A nanobody against thiamine monophosphate synthase

The target was thiamine monophosphate synthase from Chlorobiaceae, an enzyme of vitamin B1 synthesis. The site lay mostly on loops, flanked by helices and a piece of strand, and mixed charged side chains, nonpolar patches and exposed backbone.

Target sequence: MKHNRKKETPLPRLHLISSGKESSDTSTPLLNQLSLLPGSFPCMVQIREKQLNAKELLNLALKARAIKAPEGTLLLINERADIALAAGLDGVHLPESGCSASKLRPFTPGMIYGYSVHSASALRMAEESGADYLLFGPVFDTPSKRRYGAPQGLEKLGALCRSTSLPVFALGGISPMNARFCMDKGAYGIAGISLFQERSRLAEIIEQLYLHLHP

Starting nanobody: EVQLVESGGGLVRAGGSLRLSCAASLRTSRSSYYSMGWFRQDPGKEREFVAAIAGRFDYISYPDSVKGRFTISKDNARNAVYLQMNNLKPEDTAVYYCAVARGKLEEPDVVDYWGQGTQVTVSS

Folding the sequences together gives this model.
């Protein structure tokens, strides 16, 4: 039996993704976000900093792990299971083309694995790869994603959520004003990048989102 | 091929309790992405969703009609799912079916495998 408490506890319903703009060894936006998380609202926090080399990324992960986060908050990293293991993180988030979680799991007992999915076939592959949760998006229009076509939309989100028993986090253009529509379609929770970047409003936004996550 | 065998039904007075069990012949450990649960049916009506449990972290759902009175659980070692039914009412009288689906259990159409059913009768 593994002694990882995450196996026995449902995942948090908010999934914060780091800015992608970490560029120094000094105090960083991610570390500030972690220190400002409200105590009543556990989150998933994904370190996603593709511009950092392995040494820099490990250093950031170790610093992030050292911050006292609210009880139940989970720290994950994009792609790098090796860094997750070295820094004692709670899990790894993989792209559609990522390694099979079931192949990685013998080396990373107790870790949580998620996948980004954009289609029904990717969903089936993620399930067979041993996913614990899914990210699906963009659900709503966002300026940064307009060049890649129309957003997936609420109907595709709903269809995806109904076809799997895995938790689905909705991503892309989500705010406190539209989050409930995602929850009504069966999303387990909400994910975001820019949504959580305004430091002075972080706790307020999290609290507002939680109203829709626990009606 | 999956076989689901229910047990634990019977006759009980209003306010009483019953515990239903469902044993599966298929390895439930490989089905971390399957939902398991219960539906019930009155004669001449469609099957009604009662409870579901799914995933590594035991994600659970109930309709409002049973919330707070019924509790679903599972035992992966025994490949079994259980429904604890408390404070039973005459309107809970029905045939209860164990069900398994790859997606979320919310409508009968999504169910991949059904059990044979077990009768629950609640007398006033």
């Amino acid at each position: 039996m593994k002694h990882n408490r995450k196996k026995e506890t449902p995942l948090p319903r908010l999934h914060l993704i780091s800015s992608g703009k970490e560029s120094s060894d000094t105090s960083t936006p991610l570390l500030n976000q972690l220190s400002l998380l409200p105590g009543s609202f556990p989150c998933m926090v994904q370190i996603r900093e593709k511009q950092l080399n392995a040494k820099e990324l490990l250093n950031l992960a170790l610093k992030a792990r050292a911050i006292k986060a609210p009880e139940g908050t989970l720290l994950l990293i994009n792609e790098r299971a090796d860094i997750a293991l070295a820094a004692g993180l709670d899990g790894v988030h993989l792209p559609e083309s990522g390694c099979s979680a079931s192949k990685l799991r013998p080396f990373t007992p107790g870790m949580i694995y998620g996948y980004s999915v954009h289609s029904a076939s990717a969903l089936r592959m993620a399930e067979e790869s041993g996913a614990d949760y899914l990210l699906f998006g963009p659900v709503f229009d966002t300026p940064s994603k307009r060049r890649y076509g129309a957003p997936q939309g609420l109907e595709k989100l709903g269809a995806l959520c109904r076809s799997t028993s895995l938790p689905v986090f909705a991503l892309g253009g989500i705010s406190p004003m539209n989050a409930r529509f995602c929850m009504d379609k069966g999303a387990y929770g909400i994910a975001g990048i820019s949504l959580f970047q305004e430091r002075s409003r972080l706790a307020e936004i999290i609290e507002q989102l939680y109203l829709h996550l626990h009606p | 091929e999956v076989q689901l065998v229910e047990s634990g039904g019977g006759l009980v007075r209003a306010g009483g309790s019953l515990r239903l069990s469902c044993a599966a012949s298929l390895r439930t450990s490989r089905s971390s992405y399957y939902s398991m649960g219960w539906f019930r049916q009155d004669p001449g009506k469609e099957r009604e969703f009662v409870a579901a449990i799914a995933g590594r972290f035991d994600y659970i759902s109930y309709p409002d009609s049973v919330k707070g009175r019924f509790t679903i659980s599972k035992d992966n070692a025994r490949n079994a799912v259980y429904l604890q039914m408390n404070n039973l009412k005459p309107e809970d009288t029905a045939v209860y079916y164990c069900a398994v689906a790859r997606g979320k259990l919310e409508e009968p159409d999504v169910v991949d495998y059904w059990g044979q059913g077990t009768q629950v009768t609640v007398s006033s």

Residues are numbered sequentially along each chain, without an antibody numbering scheme. All structures and binding outcomes were computed, and none was checked by experiment.

The starting binder reached the target with Y33 in CDR1, with R56, F57 and Y59 in CDR2, and with R102 and K104 in CDR3. Each step made one or more swaps in the binder and was compared with the baseline, the best design up to then.

Under G103A, predicted affinity for the target went up. The CDR3 glycine had only brushed the target's R162 to S165, whereas alanine rested against S163. Its methyl group probably filled a small gap and may have stiffened the loop. The binder's Y33 also gained a hydrogen bond to target E128, while its K104 lost a backbone bond to target R162. This design became the baseline.

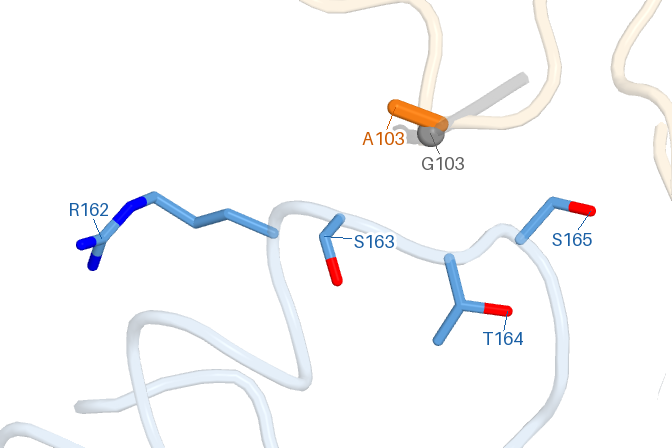
G103A beside target R162 to S165, with the old side chain gray, the new one orange and target residues blue. Dashes in these pictures mark polar contacts in a single prediction; the text follows the consensus of the predictions, so the two can differ.

With Y59W and K104H, the modelled grip on the target loosened greatly, and the binder could not be placed reliably. Y59 had lain against target P10, P167 and Y188 and hydrogen-bonded to the L11 backbone, while K104 had made only light contact. Tryptophan may have been too bulky, but either swap could have been responsible.

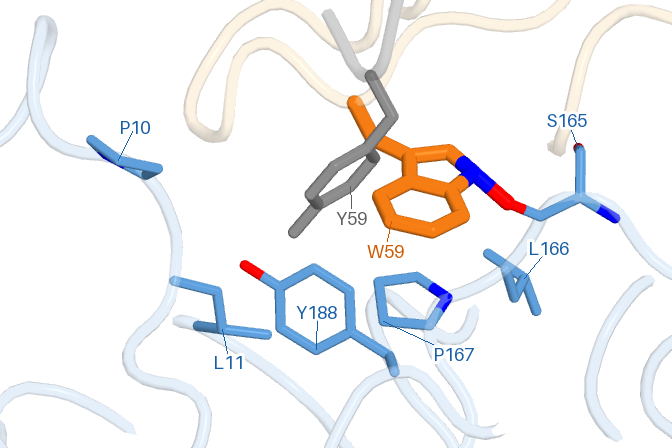
Y59W with target P10, L11, P167 and Y188.

The sequence containing Y34Q, F57H and Y59V was predicted to bind far more loosely, with no dependable binding position. Y34 had hardly met the target, but F57 had sat against target E8, T9, L11, I112 and D132. Making that ring polar while shrinking Y59 plausibly removed too much nonpolar contact.

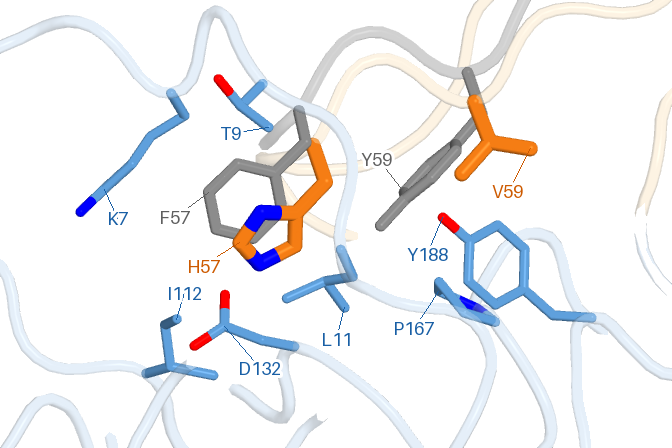
F57H and Y59V with target L11, I112, D132, P167 and Y188.

The R56L and Y59F variant showed sharply reduced binding in the model, and its placement was uncertain. R56 had formed a salt bridge with target D132 and hydrogen bonds to the backbone of G110 and M111. Leucine could supply neither, and phenylalanine lacked the hydroxyl of Y59.

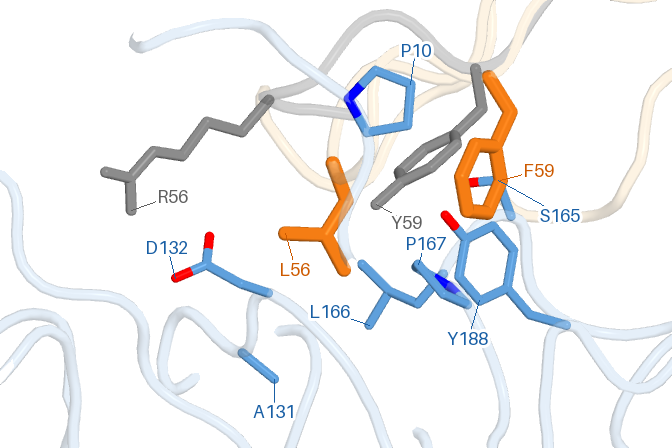
R56L and Y59F laid onto the earlier design's pose, with target D132, P167 and Y188.

Following Y33F and Y59F, the complex showed impaired predicted binding. Both rings stayed on the target, but position 33 lost its hydrogen bond to target E128, and position 59 lost its bond to L11 and its contact with P10. Removing the hydroxyls apparently cost something and offered little in return.

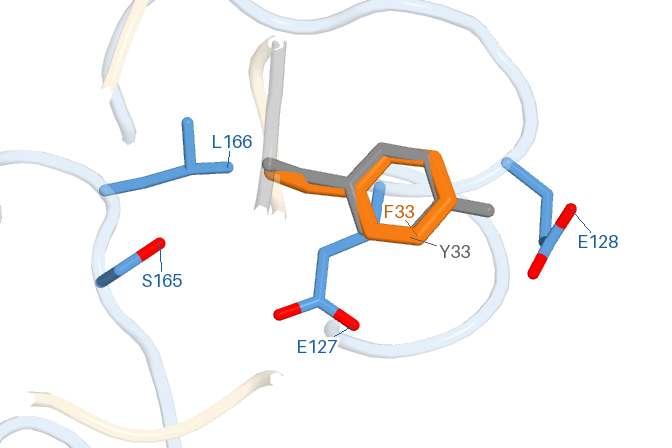
Y33F with target E127, E128, S165 and L166.

What R30N, R56K and F57Q did to the binder was to lower its predicted affinity steeply, leaving no credible complex. R30 had made no lasting contact, so the CDR2 swaps were the likelier cause. Lysine kept the charge of R56 without its broad hydrogen-bonding group, and glutamine replaced a ring that had lain against the nonpolar target residues L11 and I112.

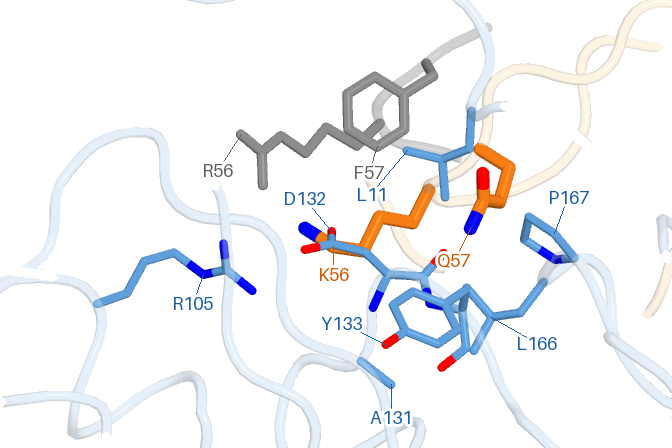
R56K and F57Q laid onto the earlier design's pose, with target L11, R105 and D132.

Under R102N, computed affinity went far down. This CDR3 arginine had formed salt bridges with target E127 and E128 and a backbone bond with S165, whereas the short, neutral asparagine only grazed E127 and S163. Pairing with the glutamates seemingly outweighed any repulsion from the target's nearby R124. The baseline still carried G103A alone.

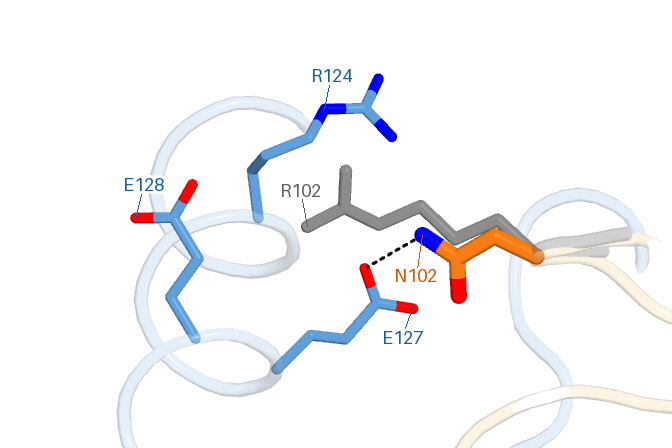
R102N with target R124, E127 and E128.

With Y33L and Y59I, the predicted grip tightened. L33 kept the contact with target E127 and the backbone bond to S165, and I59 still lay against P167 and Y188, though the other tyrosine contacts disappeared. Elsewhere, the binder's R56 settled against target I112, and its K104 regained the backbone bond to R162. Smaller side chains may have let the loops seat better, which would explain why losing the hydroxyls was acceptable here but not with the rings retained. Both swaps entered the baseline.

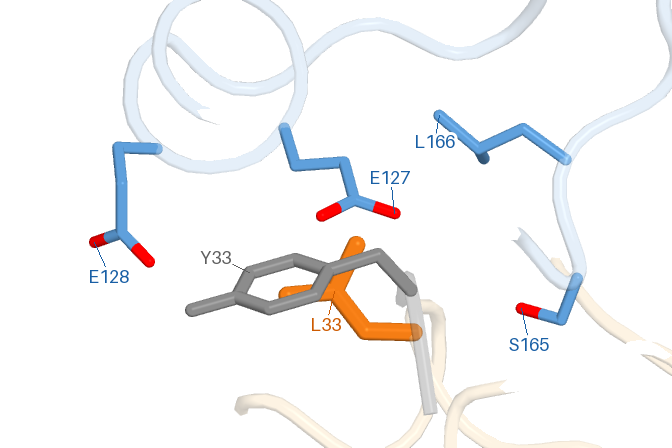
Y33L with target E127, E128, S165 and L166.

The sequence containing R30N was predicted to bind about as tightly as the baseline. Arginine and asparagine alike merely skimmed target E127, so this CDR1 position appeared to contribute little. The swap was not kept.

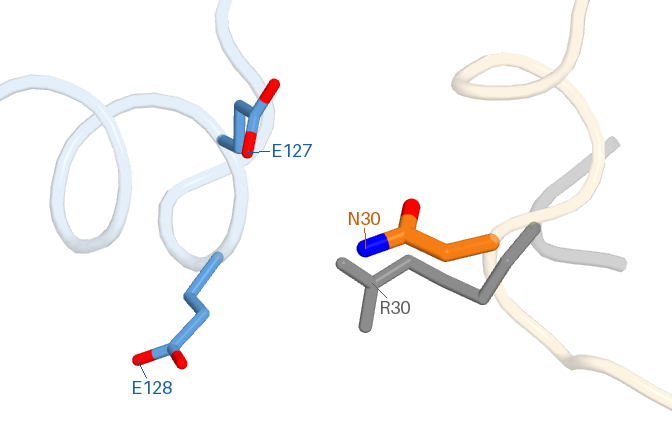
R30N with target E127 and E128.

The S32A and R56E variant showed greatly reduced predicted binding and no trustworthy placement. S32 had made only faint contact with target S165 and L166. Glutamate at 56, however, put a negative charge where arginine had paired with target D132.

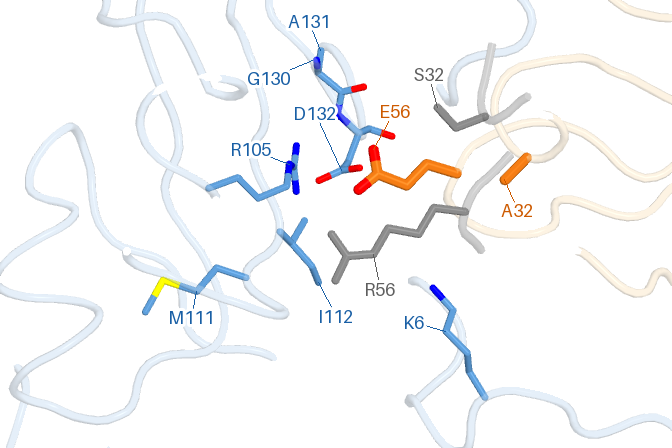
R56E and S32A laid onto the earlier design's pose, with target R105, G130 and D132.

Following K104G, the complex showed severely impaired binding in the model, which could no longer position the binder with confidence. K104 had lain against target R162, formed backbone bonds with R162 and T164, and reached the G186 backbone. Glycine removed the side chain and probably left the loop too flexible to hold its backbone pairing.

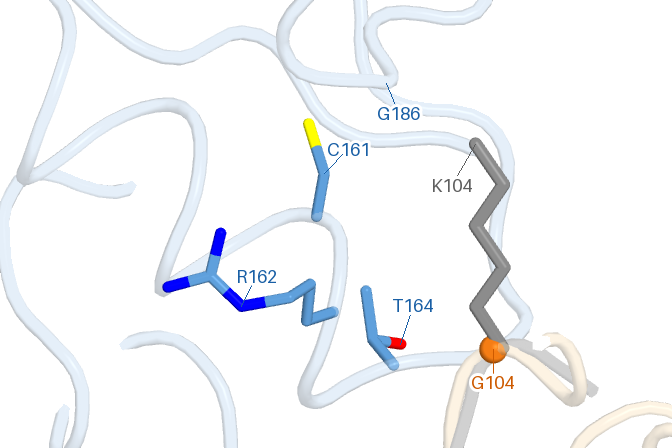
K104G with target C161, R162, T164 and G186.

The effect of R56E alone was a steep fall in predicted affinity, again without a reliable complex, so S32A had not been needed for the earlier loss. Although target K6 and R105 were nearby, any attraction to them apparently could not make up for repelling D132 and losing the bonds to the G110 and M111 backbone.

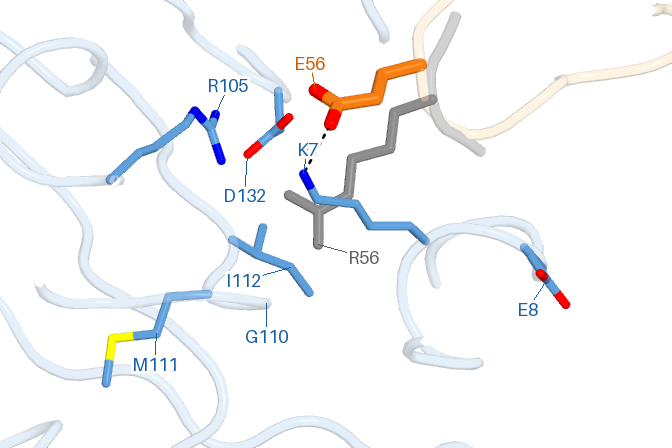
R56E with target R105, G110, M111 and D132.

Under A54L, A103F and K104R, expected affinity dropped heavily, and the binding position was left in doubt. A54 had just reached target S165, A103 had fitted against S163, and K104 had held the neighbouring backbone. All three side chains grew, so crowding was plausible, though no single swap could be blamed.

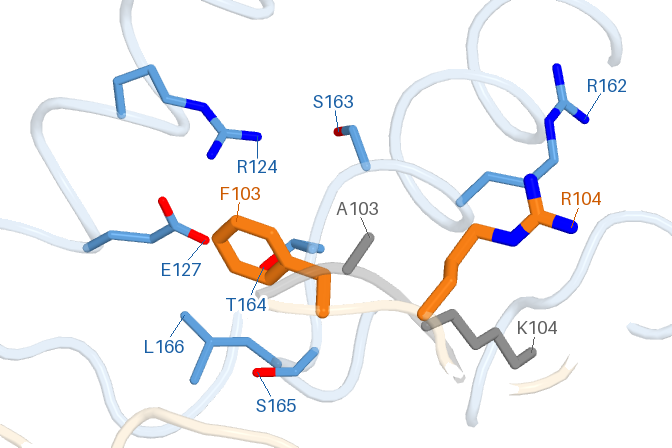
K104R and A103F laid onto the earlier design's pose, with target R162 to S165.

With R30S, A103G and K104N, the computed grip loosened greatly. S30 made no lasting contact, and glycine gave up the close fit against target S163. N104 still held target R162 but lacked the bonds to T164 and G186, leaving CDR3 with less attachment.

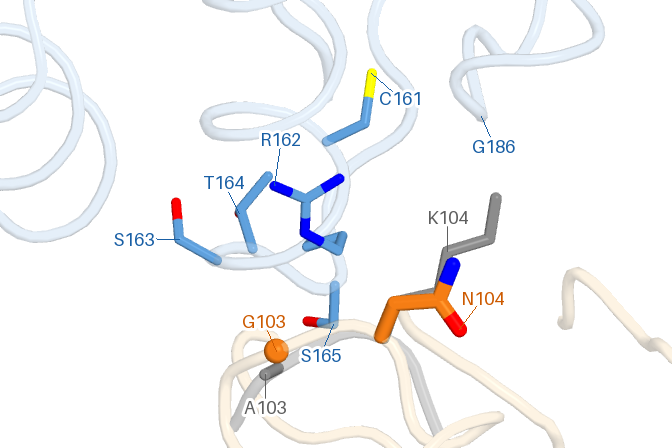
K104N and A103G with target R162, S163, T164 and G186.

The sequence containing R30M and K104N was predicted to bind more loosely. M30 drifted clear of the target. N104 kept the backbone bonds to target R162 and T164 but did not reach G186, suggesting that lysine's length mattered. The loss was milder than in the previous step, consistent with a benefit from A103, although position 30 also differed.

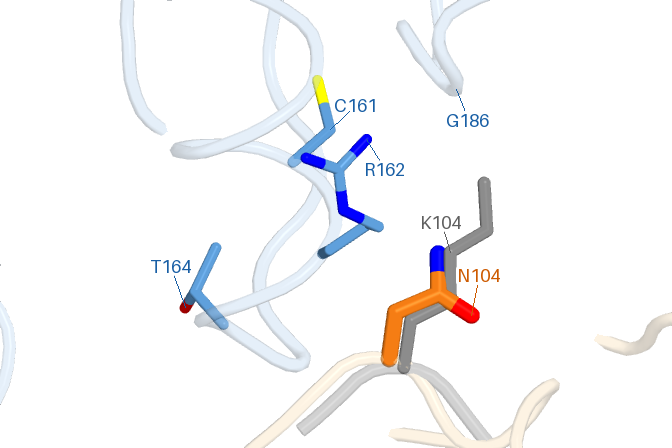
K104N with target R162, T164 and G186.

The F57A variant showed much reduced predicted binding, with no convincing placement. The phenylalanine had covered target L11, I112, D132 and P167, and a methyl group presumably left most of that surface unfilled.

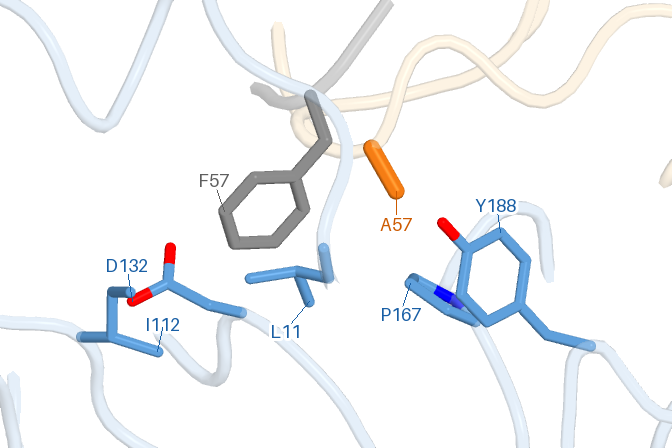
F57A with target L11, I112, D132 and P167.

Following F57Y, the modelled complex showed badly impaired binding and an uncertain arrangement. Only a hydroxyl had been added. It may have been buried without a partner or forced against the target, but the contacts did not settle the cause.

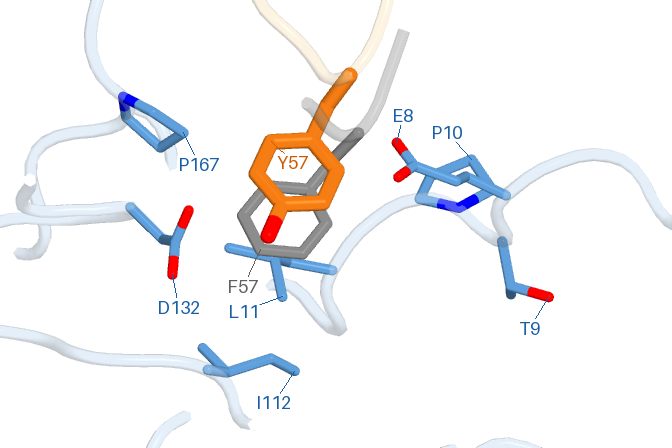
F57Y with target L11, I112, D132 and P167.

What S32R, F57W and I60T did together was to raise predicted affinity. Where serine had made little contact, R32 hydrogen-bonded to the backbone of target E127 and A131 and lay against G130. W57 kept the phenylalanine's contacts and added target E8, P10 and a hydrogen bond to the T9 backbone. Unlike tyrosine, tryptophan may have offered a broader ring with a suitably placed donor. Position 60 stayed off the target before and after. The gain could not be divided among the swaps, and all three were kept.

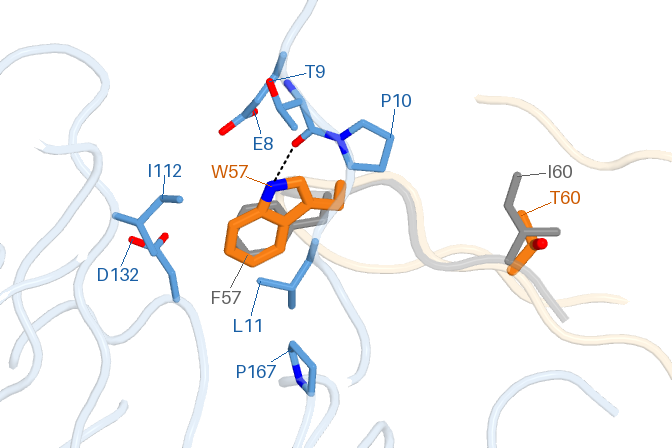
F57W and I60T with target E8 to L11, I112, D132 and P167.

This design, carrying S32R, Y33L, F57W, Y59I, I60T and G103A, was the best overall. It was predicted to bind far better than the start, with a confidently modelled interface.

Final nanobody: EVQLVESGGGLVRAGGSLRLSCAASLRTSRSRLYSMGWFRQDPGKEREFVAAIAGRWDITSYPDSVKGRFTISKDNARNAVYLQMNNLKPEDTAVYYCAVARAKLEEPDVVDYWGQGTQVTVSS

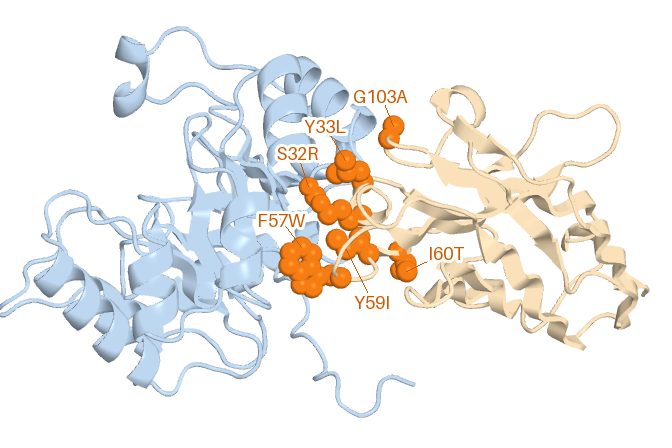
The whole final complex, with the target pale blue, the binder pale orange and side chains that differ from the start as orange spheres.

The predictions favored a binder with long, positively charged side chains at key positions: R56 for target D132 and the G110 and M111 backbone, R102 for target E127 and E128, and K104 along the target backbone from R162 to G186. They favored a large hydrophobic ring at binder position 57, phenylalanine or tryptophan, over target L11, I112 and P167, and a small alanine at 103 against target S163. Leucine at 33 with isoleucine at 59, and arginine at 32, were supported only as parts of combined swaps. Binder position 30 tolerated asparagine, although its arginine paired with target E128 in the final model. The swaps to avoid, on these predictions, were charge reversal at 56, shortening at 102 or 104, alanine or tyrosine at 57, and probably added bulk around 103.